Mutating a minibinder against a Microbotryomycetes phosphatase domain

The target, a tyrosine-protein phosphatase domain-containing protein from Microbotryomycetes, is represented by this sequence: MTTIATPTTLYDPPPSFALVSPFLYRSSVPTSSHLPYLVPLHLKTLLSLGPELPSKALQQWCELQNVRLVHLGRKRDVVGEASTWKPVQEELVKEGLQVLLSRENAPCLVVDPSGVHEVGILIGCLRKLQRWTLSAIFAEYASLAGSQSRDIEEQFIELFDTDLVVIPPLENRIDGVRDVVNDPPLLAPPQ

The starting binder has 64 residues: MPGDPGFAEKISAFFAFDDADEIEEQPPEELREDFPELSAEDQEQLAELRELNVELHKRLRRAQ

Structure prediction before any mutation:
Amino acid sequence: MTTIATPTTLYDPPPSFALVSPFLYRSSVPTSSHLPYLVPLHLKTLLSLGPELPSKALQQWCELQNVRLVHLGRKRDVVGEASTWKPVQEELVKEGLQVLLSRENAPCLVVDPSGVHEVGILIGCLRKLQRWTLSAIFAEYASLAGSQSRDIEEQFIELFDTDLVVIPPLENRIDGVRDVVNDPPLLAPPQ
Amino acid sequence: MPGDPGFAEKISAFFAFDDADEIEEQPPEELREDFPELSAEDQEQLAELRELNVELHKRLRRAQ
């Protein structure tokens, strides 16, 4: 056997790749060169929020890896609603949260083309459900968006009504989220 | 100071995971000095998240 110096191949993460919580990750849409980096995550779900359908290469990779590809994004001008001042539709966020909140979808990676806009809004709204302060929410948002930060996206997060989100039952819910209406009380004082 | 362009630049360096140097940790004291509007509880929460990110990155690097 002839030994030749083999170059070390290191795969890079997709841009803006980060852990949100155990078994929940975020990034830009991975290209073919990023995909090997993601294999050890053993993803069950890839949640796509961008306006364009995922590439054929990404679809094929999901099939090979047994990853359920969920595409929720829509082009801005789908049904004559060409002008909207909101950065995303609230329904996109509600549907995205349904995917993120259910333990059965984990491990989950959520993506959009930049990794910071639609994803940043969705994760910011998740942090509201986890009762993070707005200061901490905006710090996380800005840490990934950097110079791409948009005041209108932070405003969306601040104004998003979490009461409209259907929370899954405890046995199928990710950690750190309470359903004040349906959950048992945290601590009942005996006296 | 929130209107300053430096806030986003400072906080983005807190989660720098783009290449090999992403495994370097930033000291917690830099977070306090750079972002005084964050309570101590907020800073601990973000520091825990950073720790999980660093450990994840190390694990994925070793799996290559």

The site has two parts. In one, target Phe17, Leu19, Tyr25, Tyr37, Pro40 and Leu41 form a largely hydrophobic surface, covered by Leu56 and Leu60 of the binder's third helix. In the other, target Ala139, Ala142 and Ser143 lie against Ile11 of the binder's first helix. Binder Leu49 bridges the two, touching target Leu19 and Glu140. All structures and binding effects described here are computed, and none is measured.

The first candidate, Lys10Arg + Leu56Phe, is predicted to be neutral. Position 10 has no steady target contact with either side chain. Phe56 keeps the leucine's partners and adds target Leu41, but binder Leu49, Leu60 and Ala63 each lose a contact, which may offset the gain. The starting design remains the current lead.

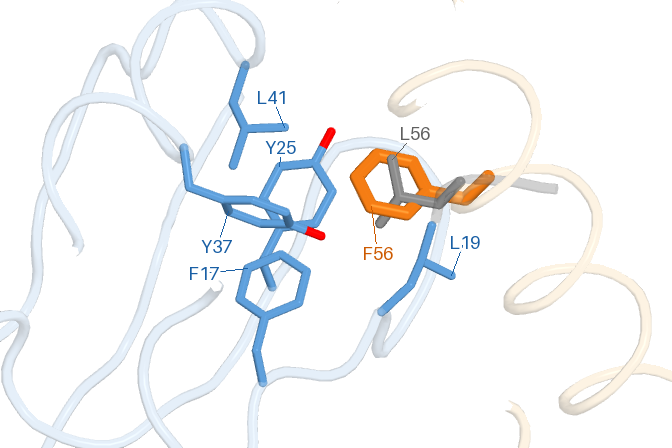
Leu56Phe near target Phe17, Leu19, Tyr25 and Leu41, with the old side chain gray, the new one orange and target residues blue. Throughout, dashed lines are the polar contacts of just the one model drawn; only those that persist from model to model count as bonds in the text.

Gly3His also scores level with the current lead and is not kept. The loop glycine has no steady partner, and histidine only grazes target Ser149, Asp151 and Glu154, apparently too lightly to matter.

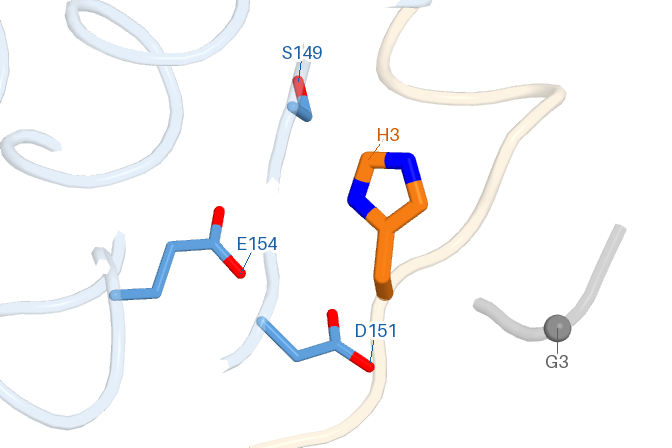
Gly3His near target Ser149, Asp151 and Glu154, with the old binder overlaid on the new pose.

Leu56Arg is predicted to be strongly deleterious. Leucine rests against target Phe17, Leu19 and Tyr25, whereas the arginine variant cannot be placed with confidence. The likely reason is the cost of burying a charge among hydrophobic side chains.

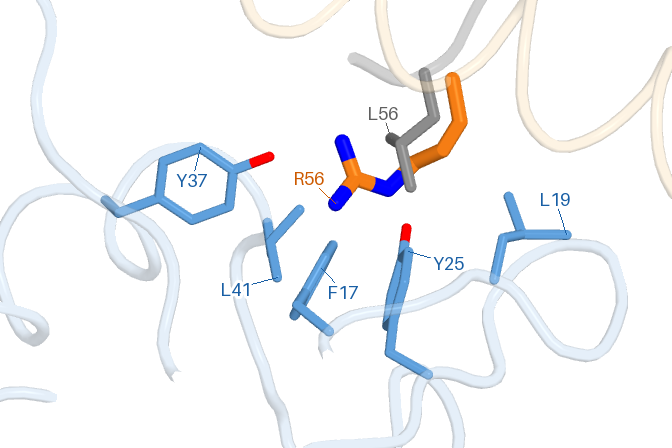
Leu56Arg among target Phe17, Leu19 and Tyr25.

Phe17Ile, in a binder loop, makes no appreciable predicted difference and is set aside. Neither side chain engages the target steadily in this background.

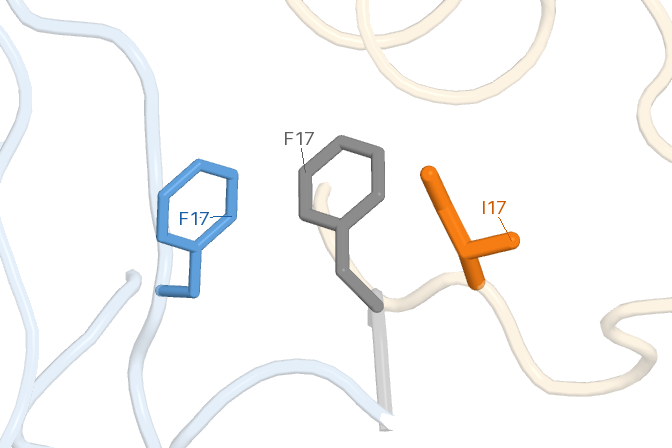
The binder's Phe17Ile, shown with the target's own Phe17.

Gly3His + Pro28Ala + Asn53Gln scores above the current lead and replaces it. In the third helix, the longer Gln53 preserves the hydrogen bond to the backbone of target Leu19 but no longer touches target Ala18. His3 only brushes the target, and position 28, in the second helix, has no steady contact. Elsewhere, binder Leu52 gains target Pro22, while binder Leu38 and His57 lose target Ala139 and Tyr37, respectively. No single mutation can take the credit, although Gly3His is neutral alone.

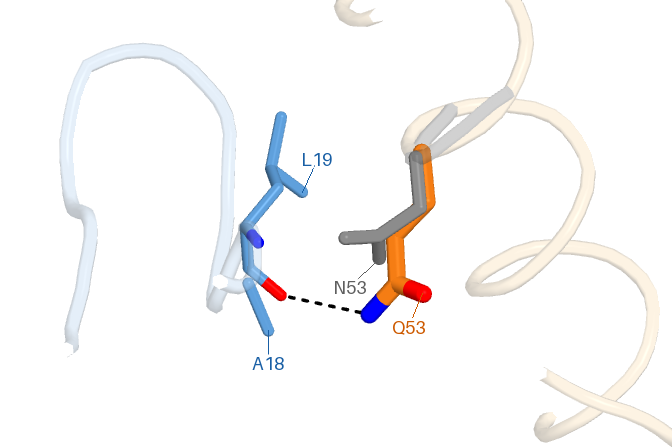
Asn53Gln beside target Ala18 and Leu19.

Leu49Met + Leu56Met scores far below the current lead. Met49 gives up target Leu19, and Met56 exchanges target Tyr25 for Ala18. Flexible, unbranched methionine may fill these spaces less well than leucine, but the two effects cannot be separated.

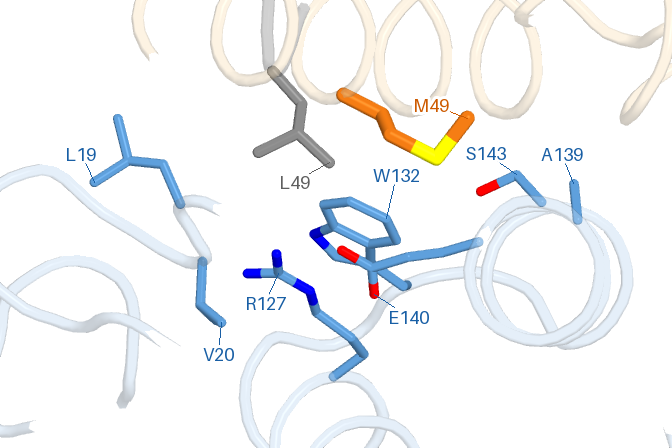
Leu49Met with target Leu19, Val20, Trp132 and Glu140.

Phe7Leu, in the first helix, is predicted to be deleterious. The ring lies against target Ala139, while the smaller leucine finds no steady partner. The binder shifts, gaining some contacts but losing others with target Phe138, Glu140 and Gly146, which suggests that the ring helps seat this helix.

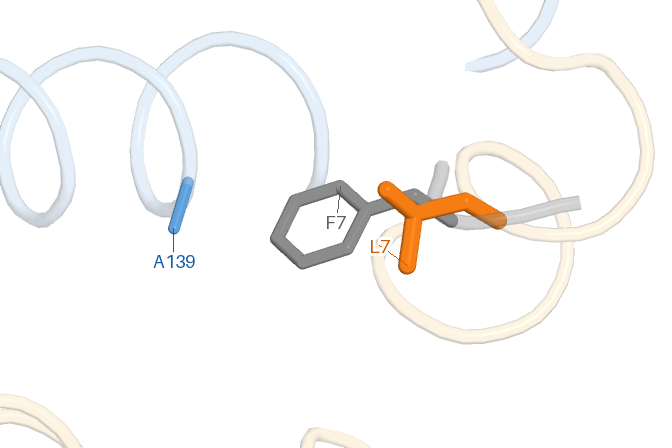
Phe7Leu beside target Ala139.

For Leu38Glu + Gln45Glu + Leu60Glu, the prediction is strongly deleterious. The original residues touch target Ser135, Trp132 and the patch around Tyr37, respectively, and no reliable binding arrangement emerges once they are replaced. A carboxylate on that hydrophobic patch is a plausible cause, though any of the three charges could contribute.

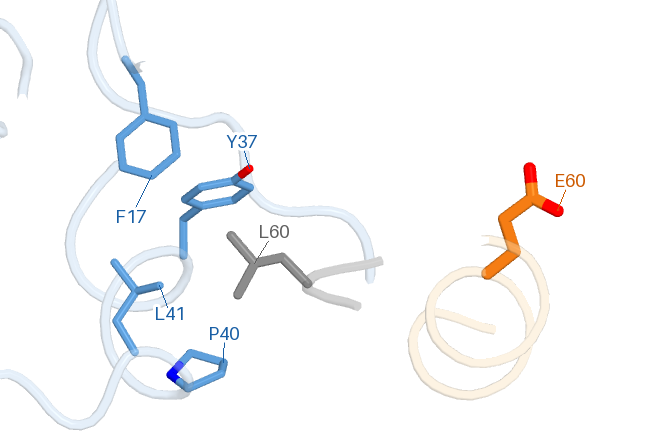
Leu60Glu near target Phe17, Tyr37, Pro40 and Leu41, with the variant overlaid on the earlier design's pose.

Pro2Tyr + Leu60Met scores about the same as the current lead and is not adopted. Near the binder's amino terminus, tyrosine trades proline's packing against target Phe138 for a glancing contact with target Glu154. Met60 loses target Phe17 but retains Tyr37, Pro40 and Leu41, so another nonpolar side chain seems acceptable here.

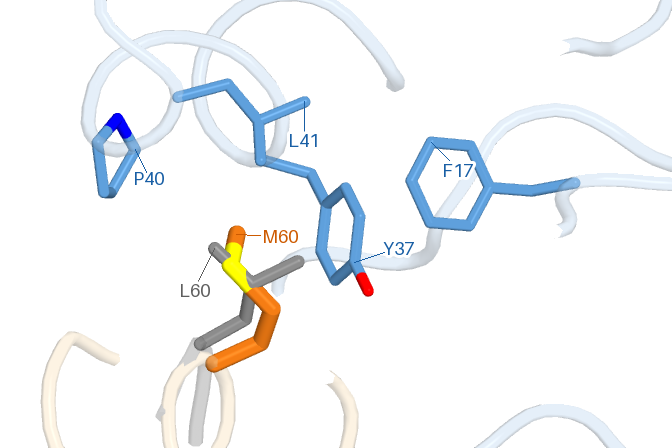
Leu60Met among target Phe17, Tyr37, Pro40 and Leu41.

Leu60Lys scores far below the current lead. Leucine's packing against the same patch gives way to an uncertain placement of the binder. This single mutation isolates position 60, and suggests that the patch offers little compensation for stripping water from a charged group.

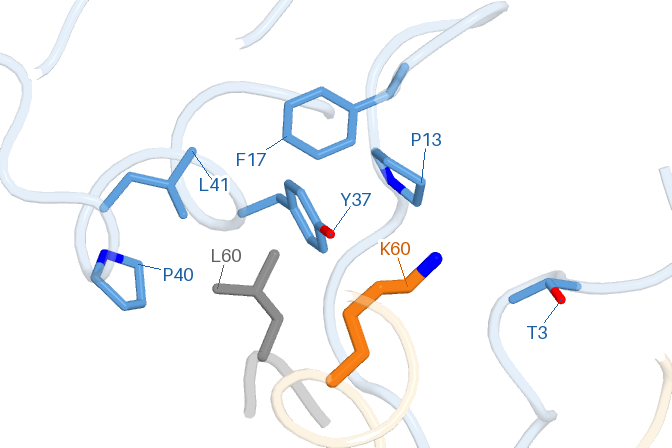
Leu60Lys with target Phe17, Tyr37, Pro40 and Leu41.

Ala63Ile, at the end of the third helix, is predicted to be neutral and is dropped. The larger side chain still reaches only target Pro40, while binder Leu60 loses target Phe17.

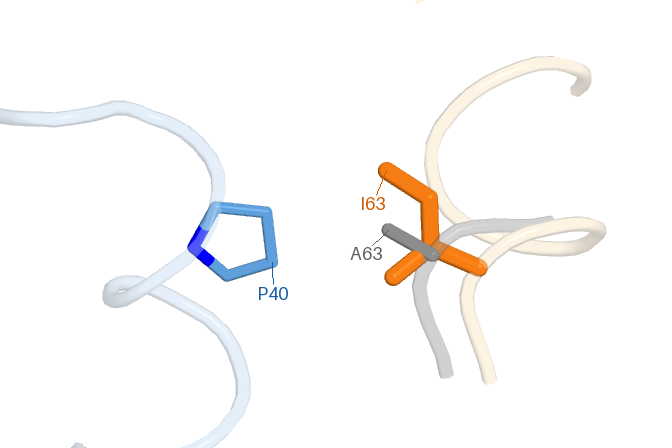
Ala63Ile beside target Pro40.

Ile11Leu + Leu49Ile + Leu60Met is predicted to be strongly deleterious. Leu11 loses target Ala142, Ile49 leaves target Leu19 and Glu140 for Trp132, and Met60 again loses target Phe17. Because Leu60Met is tolerated alongside Pro2Tyr, suspicion falls on position 11, position 49 or both. Leucine and isoleucine are the same size but branch at different carbons, so shape probably matters.

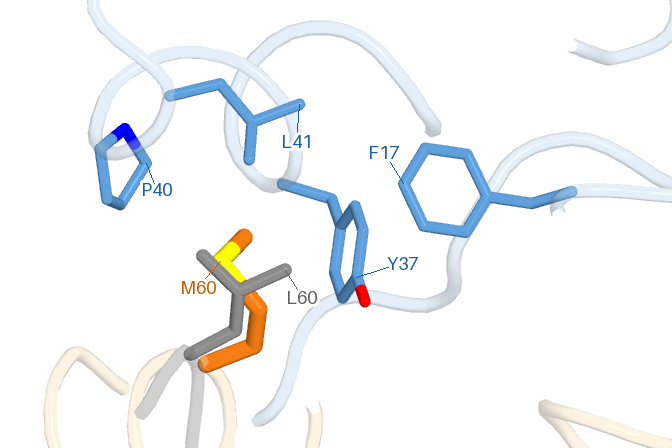
Leu60Met in the triple mutant, with target Phe17, Tyr37, Pro40 and Leu41.

Gln26Asp is predicted to be beneficial, and this candidate becomes the current lead. Neither residue at this loop position has a steady target contact, and binder Leu49 loses target Leu19. The contacts do not explain the gain.

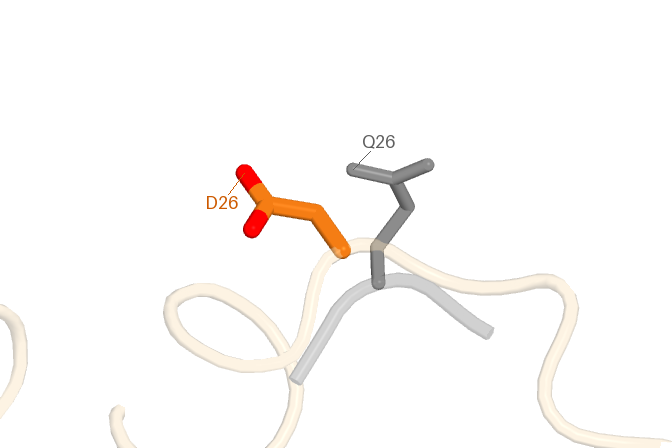
Gln26Asp, with no target residue near enough to draw.

Glu30Arg + Leu56Phe scores above the current lead, and both mutations are carried forward. Position 30, in the second helix, has no steady partner before or after, while Phe56 again adds target Leu41. Binder Phe17 now meets target Pro13, and binder Glu41 and Gln45 engage target Thr133, although binder Asp42 and Leu52 lose some packing. Since Leu56Phe is part of the neutral first candidate, the benefit may come from Arg30, the changed background or the combination.

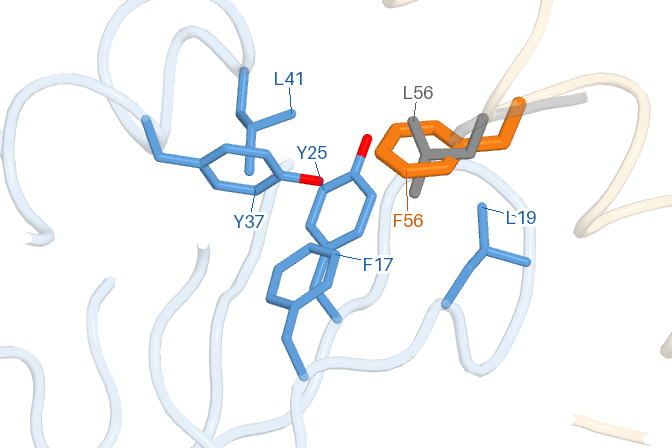
Leu56Phe with target Phe17, Leu19, Tyr25, Tyr37 and Leu41.

Pro2Ile scores level with the current lead and is not kept. Isoleucine loses proline's contact with target Phe138, which therefore appears dispensable.

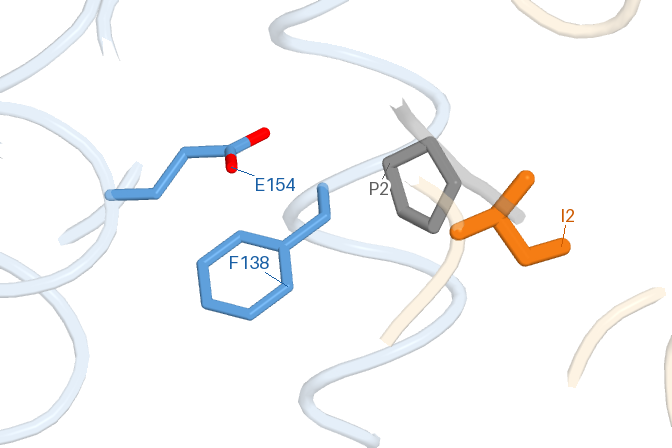
Pro2Ile near target Phe138 and Glu154.

The best design carries Gly3His + Gln26Asp + Pro28Ala + Glu30Arg + Asn53Gln + Leu56Phe. It scores far above the start, and its interface is predicted with confidence. Its sequence is: MPHDPGFAEKISAFFAFDDADEIEEDPAERLREDFPELSAEDQEQLAELRELQVEFHKRLRRAQ

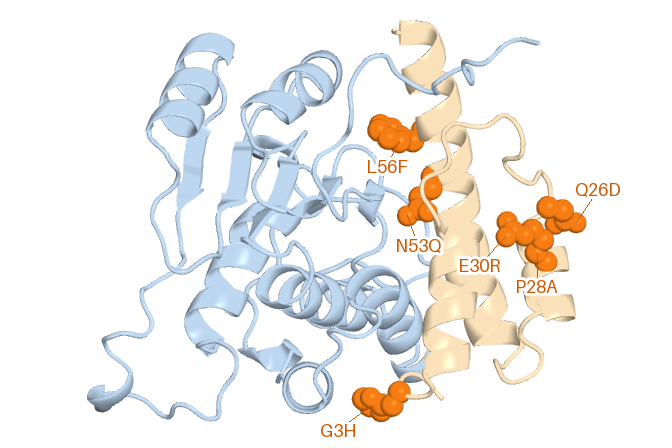
The final complex, with the target pale blue, the binder pale orange and side chains that differ from the start as orange spheres.

The predictions favor a binder whose third helix presents a closely fitted hydrophobic face. This means leucine at 49 against target Val20, Trp132 and Glu140, phenylalanine or leucine at 56 against target Phe17, Leu19 and Tyr25, and leucine or methionine at 60 against target Tyr37 and Pro40. On the first helix, they favor keeping aromatic Phe7 and branched Ile11 over target Ala139.

Polar side chains complete the final model, although their separate contributions are unresolved. Binder Gln53 and Gln45 form hydrogen bonds to the backbones of target Leu19 and Thr133, respectively. Binder Asp42 also bonds to target Thr133, and binder His3 now bonds to target Asp151 and Glu154. Binder positions 2 and 63 appear tolerant. The changes predicted to be worth avoiding are a charge at 56 or 60, loss of the ring at 7 and, on the evidence of combined mutations only, even conservative replacements of Leu49.